The starting design was a 64-residue minibinder against a DUF4433 domain-containing protein from Campylobacterota.

Starting sequence: MTQKEIQIEIDILREDVYQSKDLENLQFARQQLIINLQEPNATPQQRREIQQLIREAEAAIAAL

Target sequence: MKNLESTQVEELLQILAKKPGQRIVHFTDKKHILTKHLQDFCQHIDTQYYLYCINDNCYDEIKPLYADASHMKIIKFNLRRPRYLIQGIEYDYLIVTIDFTQEDKREFLEKCYPIIRTGGNIIILIPNSTAAQRDEWSTLLEETYYLSVNIIDNIFNDADVIVAKRMHGWGDE

This is the structural model for those sequences.
Amino acid sequence: MKNLESTQVEELLQILAKKPGQRIVHFTDKKHILTKHLQDFCQHIDTQYYLYCINDNCYDEIKPLYADASHMKIIKFNLRRPRYLIQGIEYDYLIVTIDFTQEDKREFLEKCYPIIRTGGNIIILIPNSTAAQRDEWSTLLEETYYLSVNIIDNIFNDADVIVAKRMHGWGDE
Amino acid sequence: MTQKEIQIEIDILREDVYQSKDLENLQFARQQLIINLQEPNATPQQRREIQQLIREAEAAIAAL
């Protein structure tokens, strides 16, 4: 992630709708430049940012940096929970900055699907992406019922972005 | 959820209640315990443990 620059992150954020009252959830295993930009973005447009740190080191490093930030909640989150749904809260965007070396990607995608609002997006950052990794993610997303899988490979020098959508309904929406 | 899955949640949330020292994570754990108390397949013993953990989370919040 050391190769990400502020201008590139701002270009990524143009994917996000600029309207109030939204919810963004971000699962991360590390301190990430995206967090600062998302906090600023959410504060300015009156959107709630939920940062789920999936390990103790991540949480301990990030929490002090943002302890007083408005429009932001920082939770230490365990990916092995049987389901991720919290009192029916649904998110407009689900952002992933996890390096999946020992975690089951399929199970993660299955558990994320119900917490994404119908019509909402999952956004996955893949550092040092290979064609095999892109193919694997695309296949898993399709197999776990995400639609409109798109790869964006021209924002970051050493990372790709995969965007997909949750849809439930009749037809091809 | 199955009784086994409910137990996984209880075990995770027990650690969250006993190890967390900040309001947001204690409130998160308390909220999740309340949701799990509504699980139709929870055993009476699981319900009792969830109720106890809710009280312990509330006490930890009050002690902040």

The binder's first helix lay along a target loop, with E5, I8, E9 and I12 covering the target's N78, R80, R81 and P82. On the second helix, E24 and N25 hydrogen-bonded to the backbone of a target strand at I74 and K76, while F28, Q31, Q32 and I35 met a target surface that included I75, F77, I86 and Q87. None of these binders was made or tested; all structures and binding effects were computed.

## Variant 1: E9K

Carrying E9K, the binder was predicted to be far weaker than the parent sequence, here the starting design. E9 had formed a salt bridge with target R81, and with lysine no reliable pose emerged. Facing arginine with another positive charge probably turned attraction into repulsion.

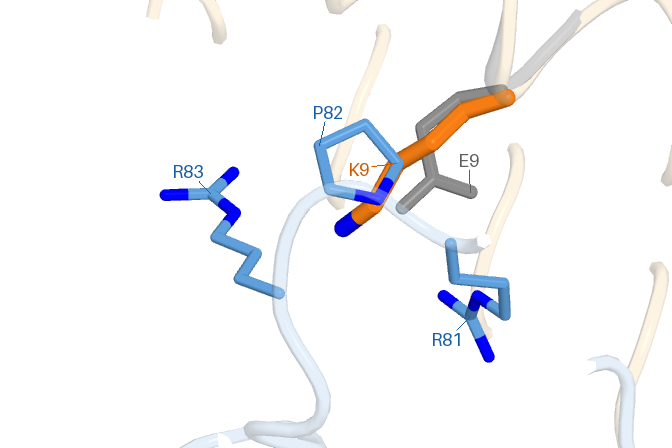
E9K overlaid on the parent's pose, with the old side chain in gray, the new in orange and target R81, P82 and R83 in blue. Dashes in these pictures mark polar contacts in a single prediction; the description keeps to bonds found in a majority of the models.

## Variant 2: E9D

The outcome of E9D was a predicted gain in binding, and the change was carried forward. Aspartate kept the salt bridge to target R81 and the packing against P82, while binder N25 hydrogen-bonded to the target's I74 backbone. The shorter acid may have held the charge pair with less flexibility to lose.

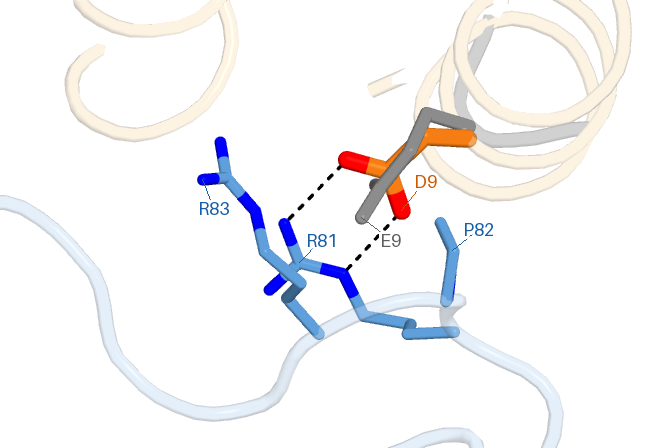
E9D beside target R81, P82 and R83.

## Variant 3: L13F+D22N+E24D+F28W

For L13F+D22N+E24D+F28W, the computed call was far worse than the parent. F13 and W28 both packed against target R81. N22 lost the hydrogen bond to target Y59, and D24 paired with target K63 and K73 but let go of the I74 backbone, as did binder N25. A looser hold on the strand may have outweighed the new packing, though no change was isolated.

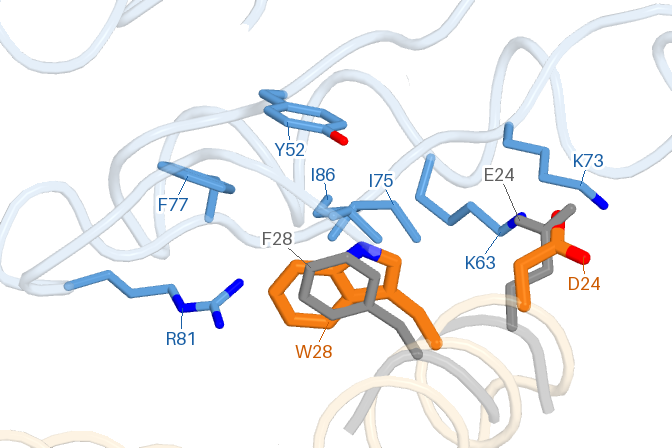
F28W and E24D among target K63, K73, I75, F77 and R81.

## Variant 4: D9S

The D9S variant was expected to bind far less tightly than the parent, and it could not be placed with confidence. Serine removed the salt bridge to target R81 without adding a positive charge, suggesting that the acid itself mattered.

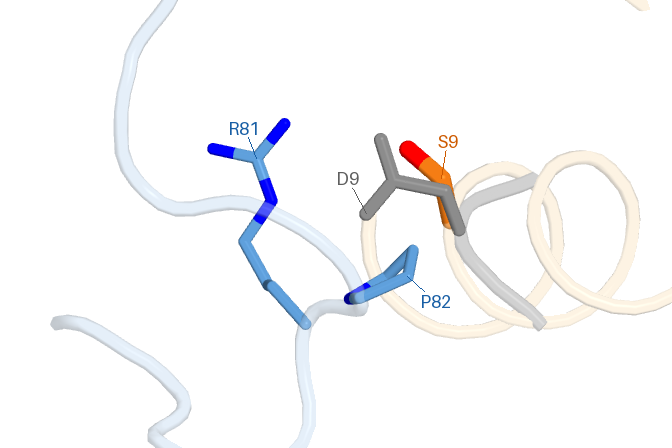
D9S overlaid on the parent's pose, near target R81 and P82.

## Variant 5: N25W

With N25W, predicted affinity declined steeply from the parent. N25 had hydrogen-bonded to target Y59 and the backbone of I74 and K76; the variant had no dependable pose. A bulky indole probably could not replace a small amide so close to the strand.

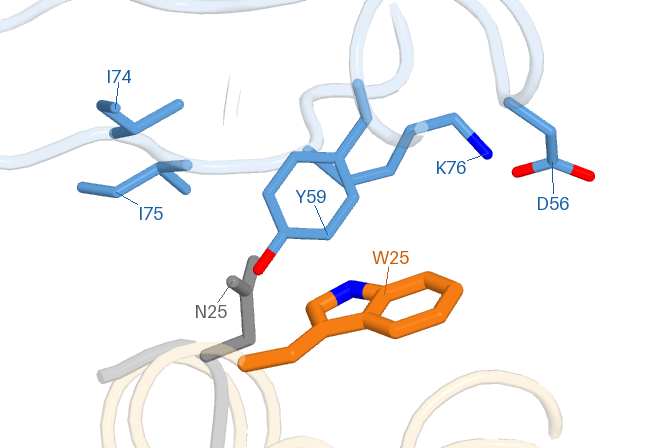
N25W with target D56, Y59, I74, I75 and K76.

## Variant 6: E5R+E24F+Q32M+I35L

Carrying E5R+E24F+Q32M+I35L, the binder was modelled as much weaker than the parent, with no clear placement. The changes removed the groups behind E24's salt bridge to target K63 and Q32's hydrogen bond to target R81, and put a positive charge near the arginine-rich loop. Any of these could have contributed.

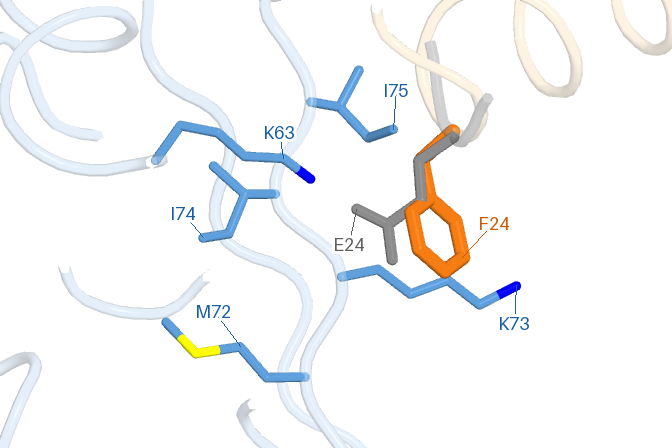
E24F overlaid on the parent's pose, near target K63, K73 and I74.

## Variant 7: I35K

I35K brought no real change in predicted binding, and the parent was kept. Isoleucine had rested against target I86 and Q87, whereas lysine only grazed Q87, so that packing appeared dispensable here.

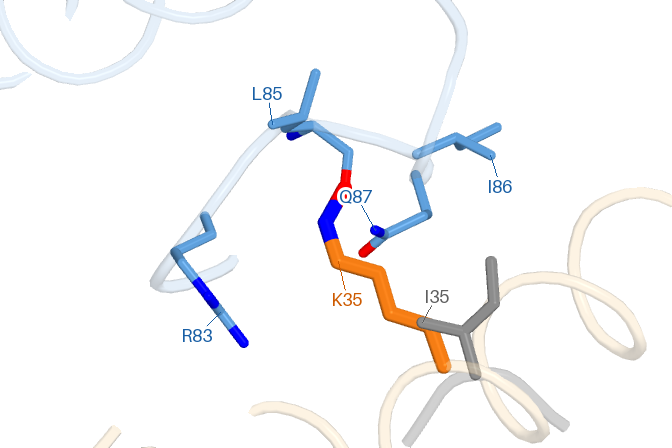
I35K beside target R83, L85, I86 and Q87.

## Variant 8: E5R+D9L+A29I+I35G

The prediction for E5R+D9L+A29I+I35G was far worse than for the parent, and no convincing complex formed. Losing the acid opposite target R81 fitted the earlier results at binder position 9. However, arginine near the same loop or helix-weakening glycine at position 35 may also have hurt.

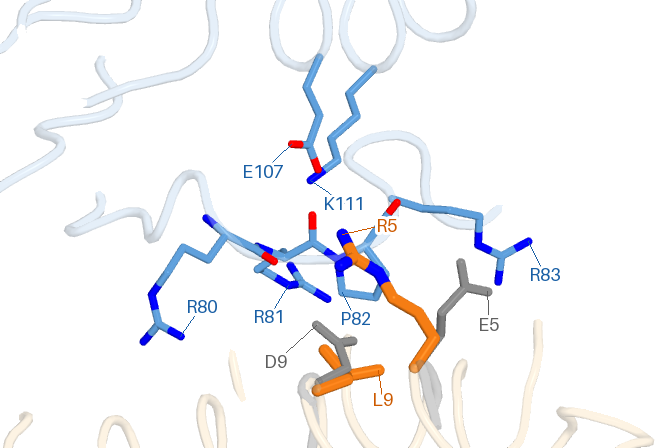
D9L and E5R overlaid on the parent's pose, near target R80, R81, P82 and R83.

## Variant 9: M1E+I8V+D22S+N25M

The M1E+I8V+D22S+N25M variant was expected to bind much less tightly than the parent. Its pose was uncertain. Binder D22 and N25 had both hydrogen-bonded to target Y59, and M1 had lain against target P82 and R83. Methionine's inability to replace N25's hydrogen bonds was one plausible cause among several.

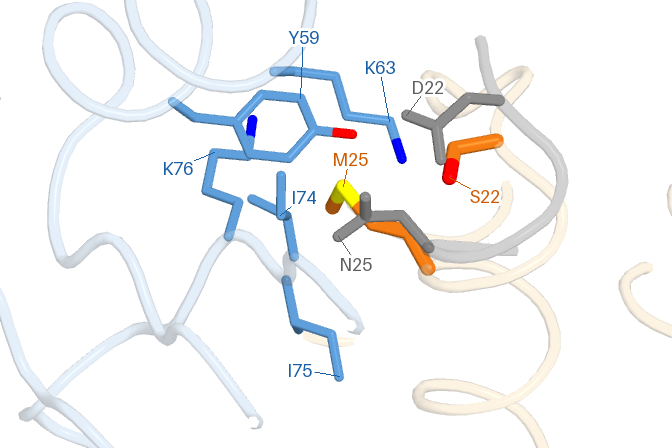
N25M and D22S with target Y59, K63, I74, I75 and K76.

## Variant 10: I12Y

Computed affinity fell far below the parent's with I12Y. Tyrosine touched the same target residues as isoleucine: N78, R80 and R81. Binder D22 switched from target Y59 to K63, and binder N36 gained a hydrogen bond to target R83. These contacts did not explain the loss.

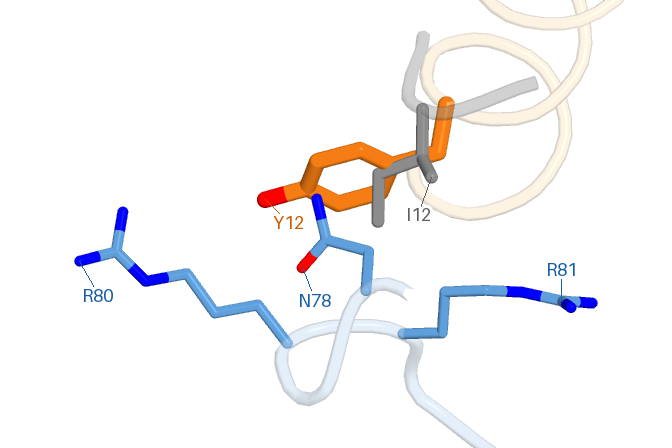
I12Y against target N78, R80 and R81.

## Variant 11: D22E

Carrying D22E, the binder was predicted to be about as strong as the parent, which was retained. The longer acid in this binder loop lost the hydrogen bond to target Y59, and binder N25 lost its contacts with target I74 and I75. Those particular interactions therefore seemed nonessential.

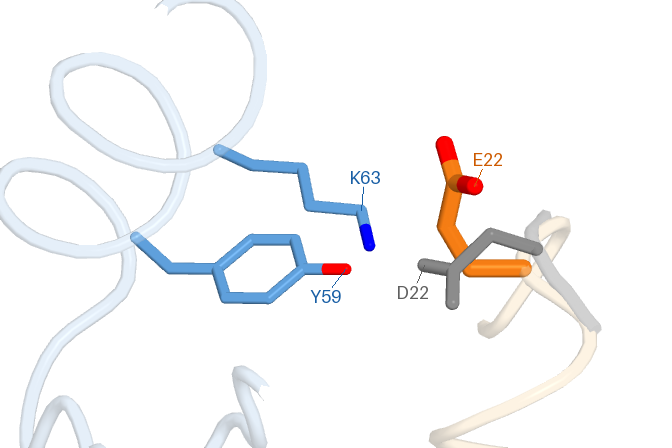
D22E near target Y59 and K63.

## Variant 12: N25Q

The outcome of N25Q was a gain in modelled binding, and this variant became the parent. Glutamine gave up the hydrogen bonds to target Y59 and I74, kept the one to the K76 backbone, and packed against I75 and K76. Binder D22 traded target Y59 for a salt bridge with K63. The extra methylene may have let the amide sit more comfortably along the strand.

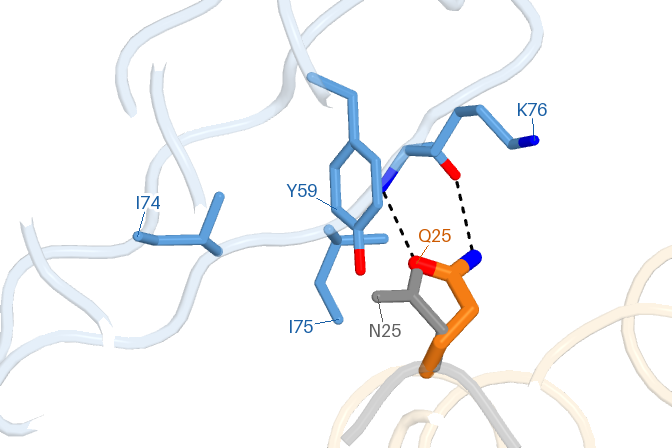
N25Q with target Y59, I74, I75 and K76.

## Variant 13: Q25F

For Q25F, the computed call was far worse than the new parent. Phenylalanine still lay against target I75 and K76, but the hydrogen bond to the K76 backbone disappeared, as did binder E24's to target I74. Together with N25W, this suggested that hydrophobic bulk could not substitute for an amide.

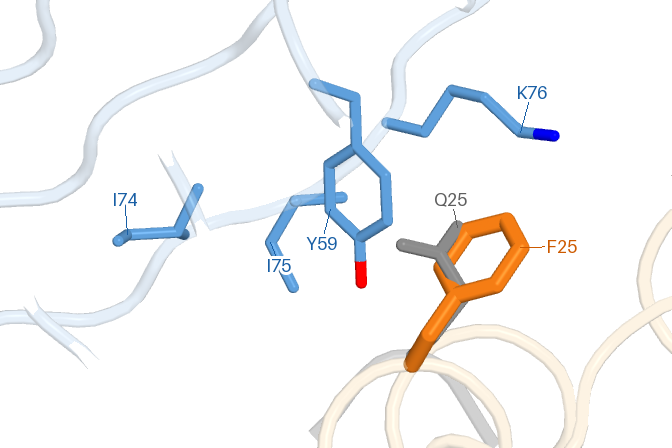
Q25F beside target Y59, I74, I75 and K76.

## Variant 14: R30K

The R30K variant was expected to bind about as well as the parent and was not carried forward. Neither side chain made steady contact with the target, and the charge on the second helix was preserved.

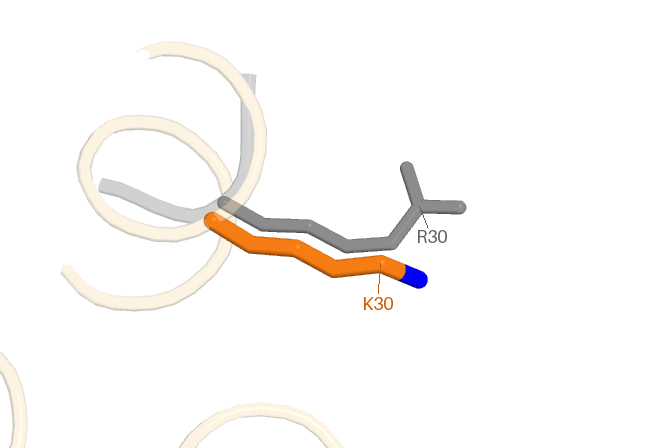
R30K, with no target residue close enough to draw.

## Variant 15: E5D+E24M+Q32F+E39R

With E5D+E24M+Q32F+E39R, predicted affinity dropped sharply from the parent, leaving no trustworthy pose. The binder lost the acids paired with target K63 and R83, along with the amide bonded to R81. Binder R39 may also have repelled target R83, but the effects could not be separated.

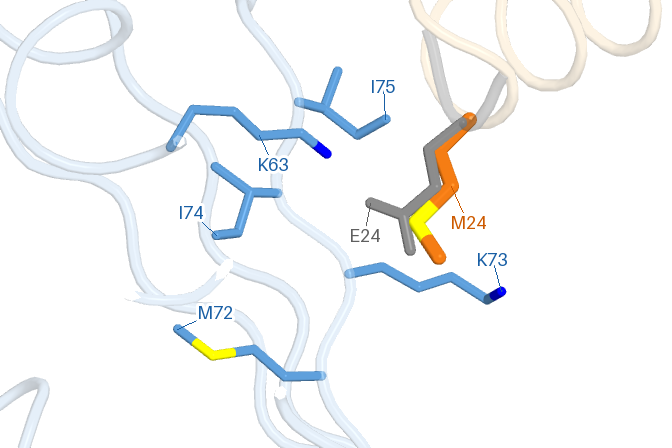
E24M overlaid on the parent's pose, near target K63, K73 and I74.

## Variant 16: D16E+A29V+I35L+N36L

Carrying D16E+A29V+I35L+N36L, the binder was predicted to be stronger than the parent, and all four changes were kept. L35 and L36 both reached target L85, whose backbone gained a hydrogen bond from binder Q32. E16 only brushed target K76, and V29 made no lasting contact. Better hydrophobic cover of L85 was a plausible explanation, though none of these changes was tried alone.

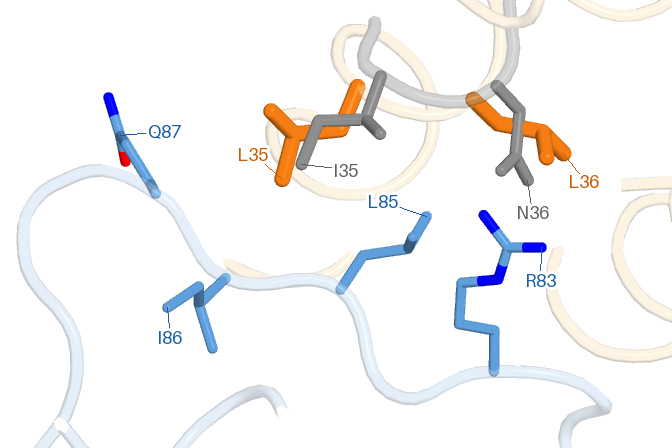
I35L and N36L with target R83, L85, I86 and Q87.

## Variant 17: F28L

The outcome of F28L was a large loss of predicted binding, so the parent stood. Phenylalanine had spanned target Y52, I75 and F77, while leucine reached only I75. Binder E24 also lost its hold on target K73 and I74. The broad ring was probably needed to fill this partly aromatic patch.

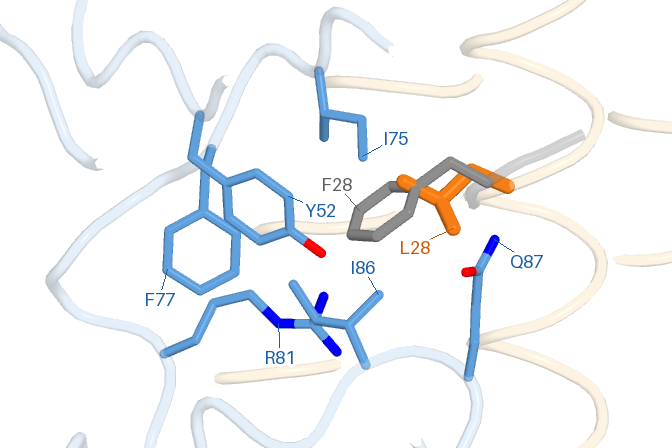
F28L among target Y52, I75, F77 and I86.

## The final design

The best design was variant 16, which differed from the start by E9D+D16E+N25Q+A29V+I35L+N36L. It was predicted to bind far better than the starting design, with a confidently modelled interface.

Final sequence: MTQKEIQIDIDILREEVYQSKDLEQLQFVRQQLILLLQEPNATPQQRREIQQLIREAEAAIAAL

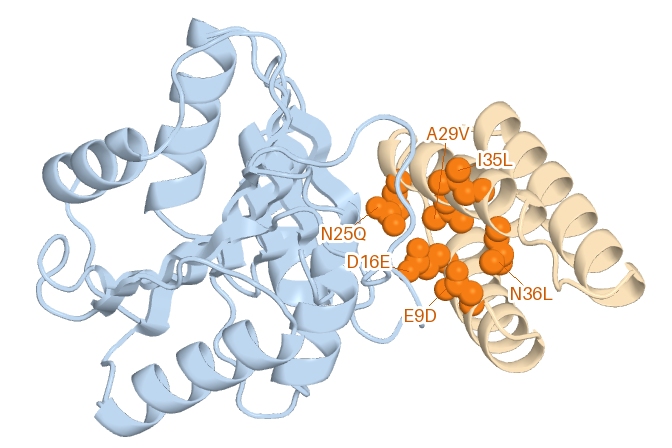
The final complex, with the target pale blue, the binder pale orange and side chains that differ from the start as orange spheres.

The predictions favored an acid at binder position 9, preferably aspartate, opposite target R81; an amide at 25, preferably glutamine, against the target's K76 backbone; and phenylalanine at 28 over target Y52, I75 and F77. At binder position 12, they preferred isoleucine to tyrosine.

Evidence from combined changes was less direct. It supported keeping binder E24 and E39 opposite target K63 and R83, keeping Q32 by target R81, and placing leucines at 35 and 36 over target L85. D22E, R30K and I35K made little predicted difference. The choices to avoid in the binder were a neutral or positive residue at 9, an aromatic ring at 25, tyrosine at 12 and leucine in place of the ring at 28.